# A nanobody against the anti-sigma F factor antagonist

The nanobody covers a surface of the Eubacteriales anti-sigma F factor antagonist made of the N-terminal strand and a neighbouring helix. The strand offers backbone hydrogen bonds, while the helix mixes charged side chains, mostly acidic, with hydrophobic ones.

Target sequence: MDKVQLKYETNNNTLIVELEGELDHHVAEDIRIELDDIIERKRIRNLIFDMGLLHFMDSSGIGVIMGRYKNISKLGGKVAVVEVPDKIDKIFTLAGLYRIVEKYQNKREAINRM

Starting nanobody: AVQLQASGGGFVQPGGSLRLSCAASGFTPDINKMGWFRQAPGKEREFVSYIYLLAGKTYYEDSVKGRFTISRDNSKNTVYLQMNSLRAEDTATYYCAASDGYLSTNPLKMFDYWGQGTQVTVSS

The predicted pose of the binder on its target:
Amino acid sequence: MDKVQLKYETNNNTLIVELEGELDHHVAEDIRIELDDIIERKRIRNLIFDMGLLHFMDSSGIGVIMGRYKNISKLGGKVAVVEVPDKIDKIFTLAGLYRIVEKYQNKREAINRM
Amino acid sequence: AVQLQASGGGFVQPGGSLRLSCAASGFTPDINKMGWFRQAPGKEREFVSYIYLLAGKTYYEDSVKGRFTISRDNSKNTVYLQMNSLRAEDTATYYCAASDGYLSTNPLKMFDYWGQGTQVTVSS
């Protein structure tokens, strides 16, 4: 059984990343490399993380999100999270993540409001 | 569709070297990773190495580290596997594979495009 999987879809210059499994320090660097490649190659300006299938996240996962926010915001774009499970929502609140990324119920709402 | 053409296999003595090539053709605009897998008779296909085409970051299965080197030539849409210090255990069909942005901790699940394979036989 896989510990983490990322699936992607593009809507114009918005990248939607579906996270499945566990996002921790074992995989964070690989995820950074993968996302940075797609963002550059496809000229992405906005990023949506779909958290609906994510079971676990630690501080490495926060770093992945914050690092992509830093890069996307330099381009004038926005970062959002959707389908955030209650446990992860509490982590994001305590880390202050919602000061910089937007939260929406689902990806359709995020695409419409961003 | 993406087509992958692997070449460079052959017979070699233990301790010898071979260089595999894999050229990608067809519609390749979204391919972000290419790699090598191998399968010996009666065994499951196993990961050997892959490379990110843009960043150049490389990954290796433990048993080949220090002996095999993956590289790319983006102008030719080609990756190479330099295999040194070959052992009988390296005997297998080697498959080239490509991915269009799927990430998984299981390397076999990351790759959607596969070549036909090229035989490597290491025998004294």

Numbering is sequential along each chain and follows no antibody scheme. Initially, the binder's CDR3 pairs with the backbone of target Val4 and Leu6, while CDR1 and CDR2 meet the helix around Glu34 and Asp37. All structures and binding effects here are computed, and none has been tested experimentally.

## 1. L54R

Replacing Leu54 with arginine in CDR2 leaves the ranking about the same. Leucine rests against target Asp37 and Glu40, whereas arginine forms a salt bridge with Asp37 and lies against Arg41. That nearby positive charge may offset the new bridge. The starting design remains the running best.

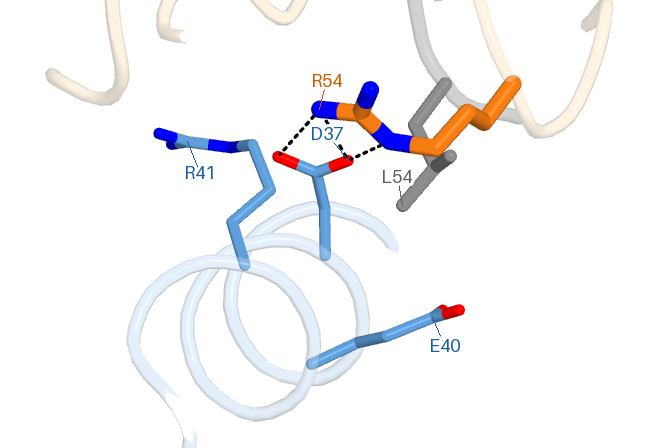
L54R, with the old side chain gray, the new one orange, and target Asp37, Glu40 and Arg41 blue. Only one of the repeated predictions is pictured each time, with dashes for its possible hydrogen bonds; the discussion ignores those that don't recur across predictions.

## 2. L103Y

In CDR3, L103Y brings a predicted gain and becomes the running best. Tyrosine keeps leucine's backbone hydrogen bond to target Leu6 and its packing against Leu6 and Glu34, but loses the Ile31 contact. A broad, flat ring may fit better between strand and helix, though the contacts alone do not show why.

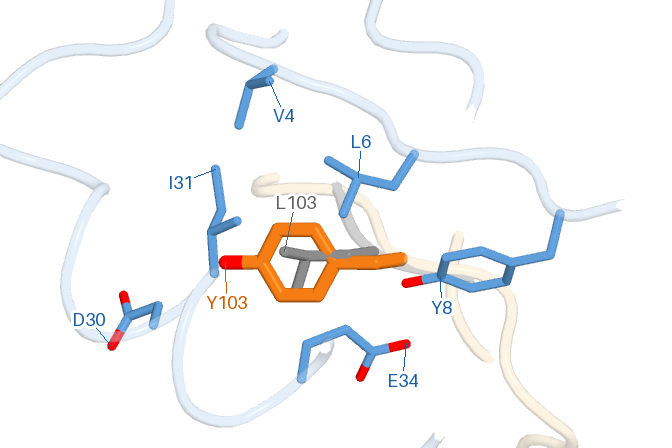
L103Y beside target Leu6, Ile31 and Glu34.

## 3. Y103H

With histidine at the same position, the variant ranks far lower. Tyrosine lies against target Leu6 and Glu34, but the histidine variant cannot be placed reliably, so its contacts are unknown. Perhaps the smaller, more polar ring covers this partly hydrophobic site poorly.

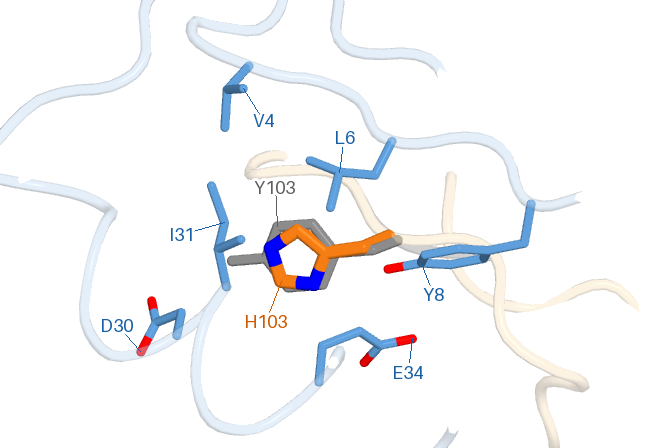
Y103H near target Leu6, Ile31 and Glu34.

## 4. Y103T

Threonine in place of binder Tyr103 gives a large predicted loss. Again the model settles on no dependable arrangement. A short, branched side chain probably cannot span target Leu6 and Glu34 as the ring does.

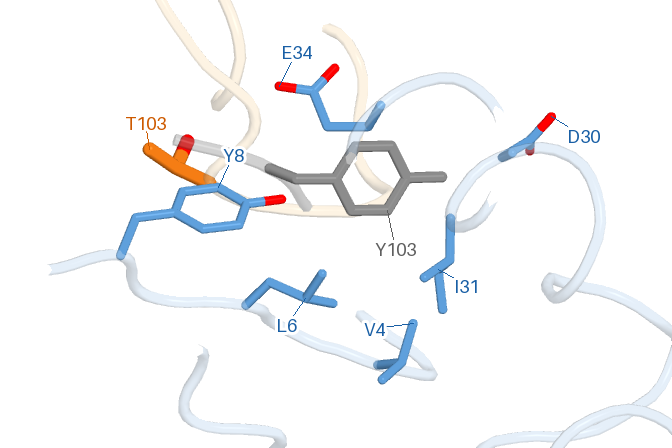
Y103T with target Leu6, Ile31 and Glu34.

## 5. K57M

The CDR2 change K57M makes essentially no predicted difference and is not kept. Lys57 forms a salt bridge with target Glu29 in the starting design, but in the running best it only leans on Ile33. Methionine does likewise, while binder Tyr102 picks up contact with target Leu6. The charge seems dispensable here.

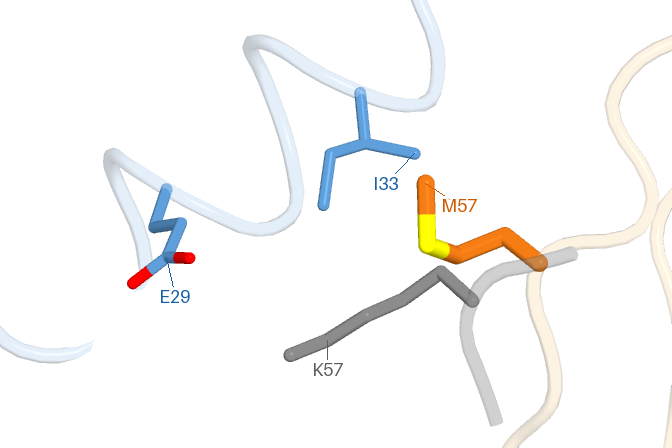
K57M beside target Glu29 and Ile33.

## 6. Y103D

Changing binder Tyr103 to aspartate ranks far lower. No trustworthy pose emerges to compare with tyrosine's packing. Aspartate removes the ring and would put a negative charge near target Asp30 and Glu34, and either could contribute.

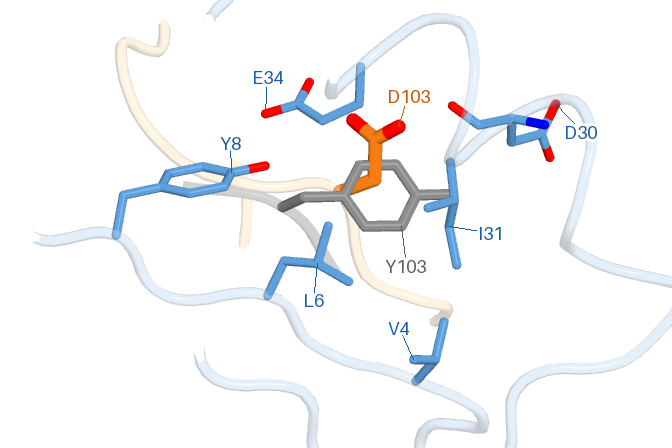
Y103D laid onto the earlier design's pose, with target Leu6, Asp30 and Glu34.

## 7. S104F

A predicted loss follows S104F in CDR3. Serine's hydrogen bond to target Asp2 gives way to phenylalanine packing against Asp2 and Gln5, and binder Tyr102 loses its hydrogen bond to Gln5. Binder Tyr103 and Asn106 gain contacts, which suggests that the bulky ring rearranges the loop without improving its fit.

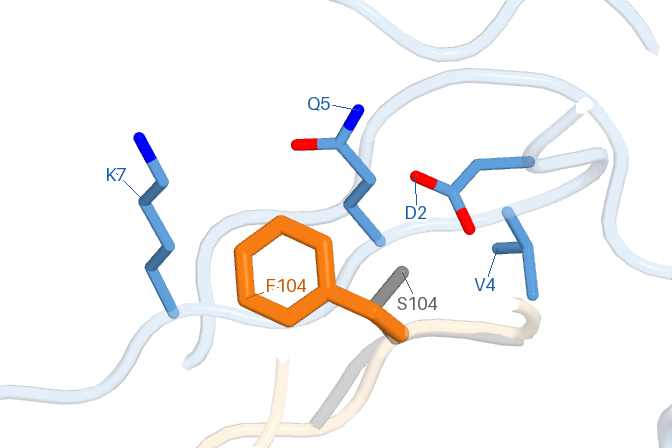
S104F among target Asp2, Val4, Gln5 and Lys7.

## 8. T105Q

One residue further along CDR3, T105Q ranks lower. Glutamine preserves threonine's hydrogen bonds with target Val4 and its contact with Val27, but merely rests against Lys3, where threonine bonds to the backbone. The short hydroxyl-bearing side chain appears better placed for this strand edge.

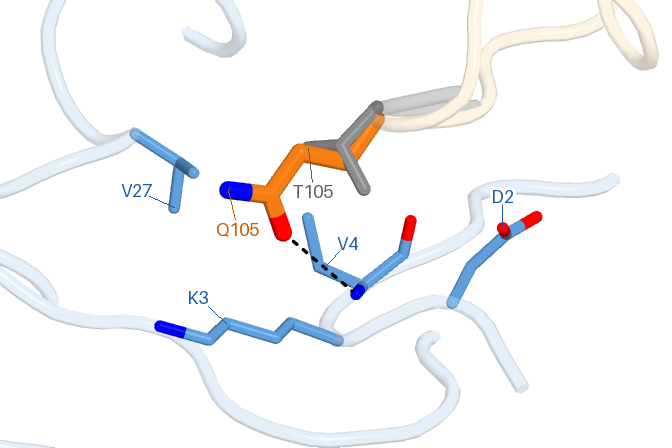
T105Q alongside target Lys3, Val4 and Val27.

## 9. Y52L

Swapping Tyr52 for leucine in CDR2 produces a large predicted loss. Tyrosine lies across target Ile33, Glu34 and Asp37 and hydrogen-bonds to Glu34, whereas leucine only grazes Ile33 and Glu34. Binder Asp30 also loses its salt bridge with target Lys42. Extra CDR3 packing apparently cannot compensate, although this variant does not separate the value of the ring from that of its hydroxyl.

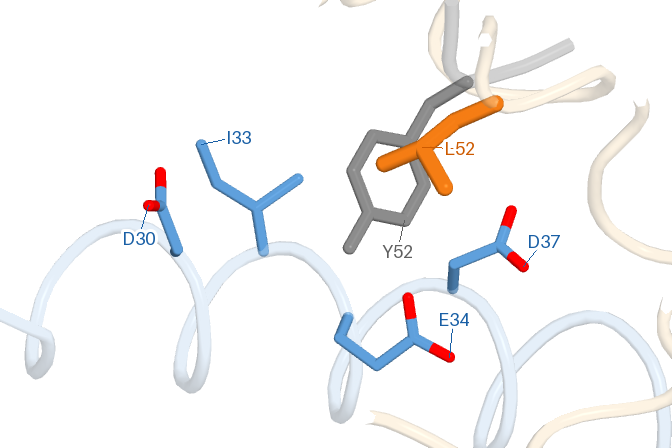
Y52L facing target Ile33, Glu34 and Asp37.

## 10. Y103I

Isoleucine at binder position 103 ranks far lower than tyrosine. It retains the backbone bond to target Leu6 and the packing against Leu6 and Glu34, and adds Ile31. Elsewhere, binder Leu54 and Gly101 gain contacts while Asn32 and Tyr52 lose some on the helix. These exchanges do not readily explain so large a drop; side-chain shape may matter more.

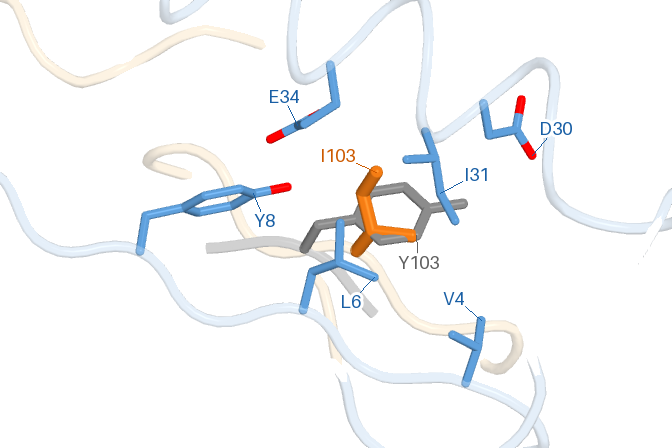
Y103I amid target Leu6, Tyr8, Ile31 and Glu34.

## 11. L54Q

Glutamine for Leu54 in CDR2 yields a predicted gain and joins Tyr103 in the running best. Simple packing against target Glu40 becomes a hydrogen bond. Meanwhile binder Tyr103 reaches target Ile31, and binder Ser104 loses its bond to Asp2. A neutral amide may suit this patch of mixed charges better than either leucine or arginine.

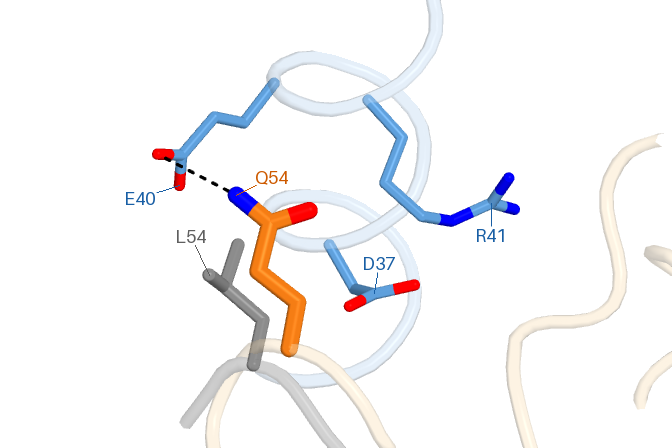
L54Q beside target Asp37, Glu40 and Arg41.

## 12. S104M

The CDR3 variant S104M ranks far lower. Serine now only brushes target Asp2, Val4 and Gln5. Methionine settles against Gln5, and binder Tyr103 gains packing and a hydrogen bond with target Asp30. The added contacts leave the loss unexplained, though a longer side chain may strain the loop.

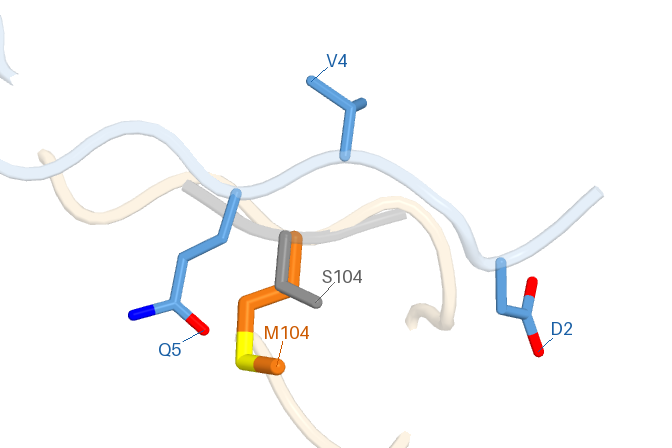
S104M near target Asp2, Val4 and Gln5.

## 13. K57Y

Tyrosine in place of CDR2's Lys57 ranks higher and is carried forward with Gln54 and Tyr103. Both old and new side chains contact target Ile33, and binder Asn106 now also rests against target Asp2. Since methionine makes no difference in the earlier background, the benefit plausibly comes from the ring covering Ile33 more than from removing the charge.

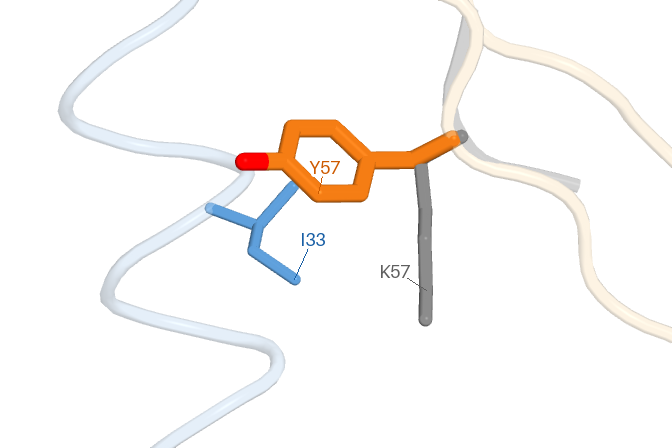
K57Y next to target Ile33.

## 14. Y103L

Returning binder position 103 to leucine causes a large predicted loss. Leucine keeps tyrosine's contacts with target Leu6, Ile31 and Glu34 and adds Asp30. Binder Asn32 gains a hydrogen bond to Glu34, but binder Asn106 lets go of Asp2. Tyrosine may therefore help position the rest of CDR3.

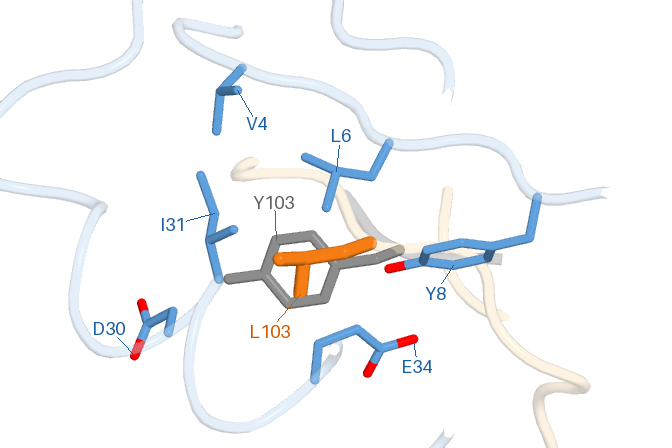
Y103L with target Leu6, Asp30, Ile31 and Glu34.

## 15. Y103W

With tryptophan replacing binder Tyr103, the design ranks lower. The indole keeps tyrosine's contacts and extends to target Val4 and Asp30. The loss is milder than with the other replacements, consistent with a site that prefers a large aromatic ring but fits tyrosine best.

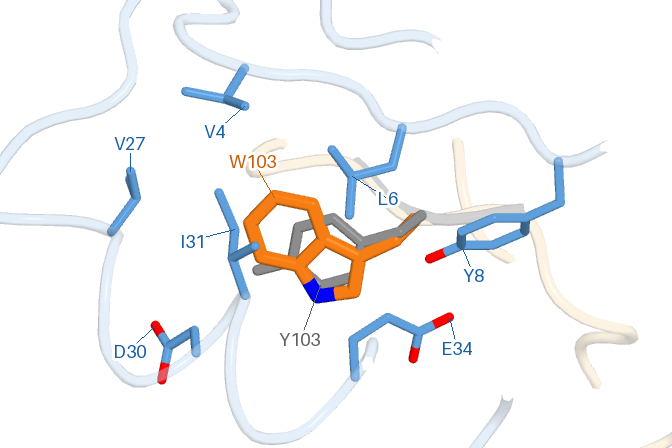
Y103W among target Val4, Leu6, Asp30, Ile31 and Glu34.

## 16. S104K

Lysine at binder position 104 results in a predicted loss. It lies against target Asp2, which serine hardly reaches, but forms no salt bridge. Binder Gln54 and Asn106 gain contacts, yet hydrogen bonds from Asn32, Tyr102 and Thr105 to target Asp37, Gln5 and Lys3, respectively, disappear. Extra bulk here again seems to unsettle the interface.

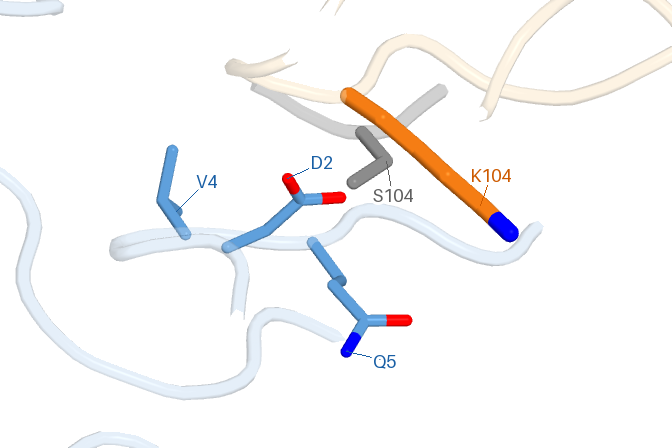
S104K beside target Asp2, Val4 and Gln5.

## What this target wants from a binder

The best design carries L54Q, K57Y and L103Y. It ranks far higher than the start, and its interface is modelled with confidence.

Final nanobody: AVQLQASGGGFVQPGGSLRLSCAASGFTPDINKMGWFRQAPGKEREFVSYIYLQAGYTYYEDSVKGRFTISRDNSKNTVYLQMNSLRAEDTATYYCAASDGYYSTNPLKMFDYWGQGTQVTVSS

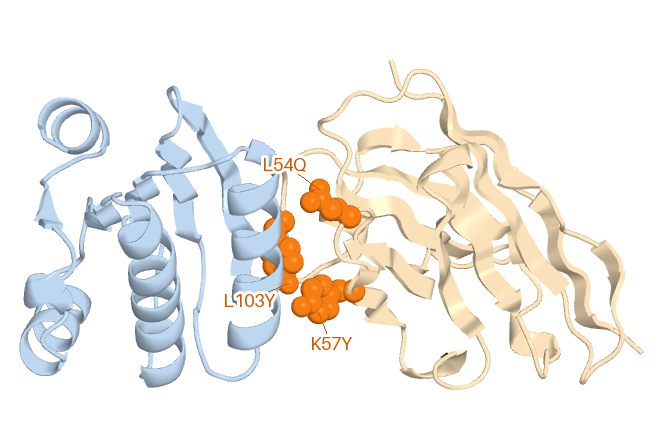
The final complex, with the target pale blue, the binder pale orange and the changed side chains as orange spheres.

Along the strand, the predictions favor backbone pairing from binder positions 103 and 105 to target Leu6 and Val4. Position 103 does best as tyrosine, lying against Leu6, Ile31 and Glu34, and 105 as threonine, bonding to the strand's backbone. Between them, a small serine is preferred. Binder Tyr102 adds a hydrogen bond to target Gln5, while Asn106 and Lys109 hold target Asp2.

On the helix, they favor tyrosines at binder positions 52 and 57 over target Ile33, with Tyr52 also bonding to Glu34. Neutral, polar glutamine is preferred at 54, although its bond to Glu40 is not evident in the final model. Binder Asp30, Asn32, Lys33 and Tyr59 supply further polar contacts that no variant tests directly.

The predictions argue against small, aliphatic or acidic residues at 103, and against histidine or tryptophan there. They also disfavor bulk at 104, glutamine at 105 and leucine at 52. Several of these add contacts and still rank lower, so fit appears to matter more than touching more of the target.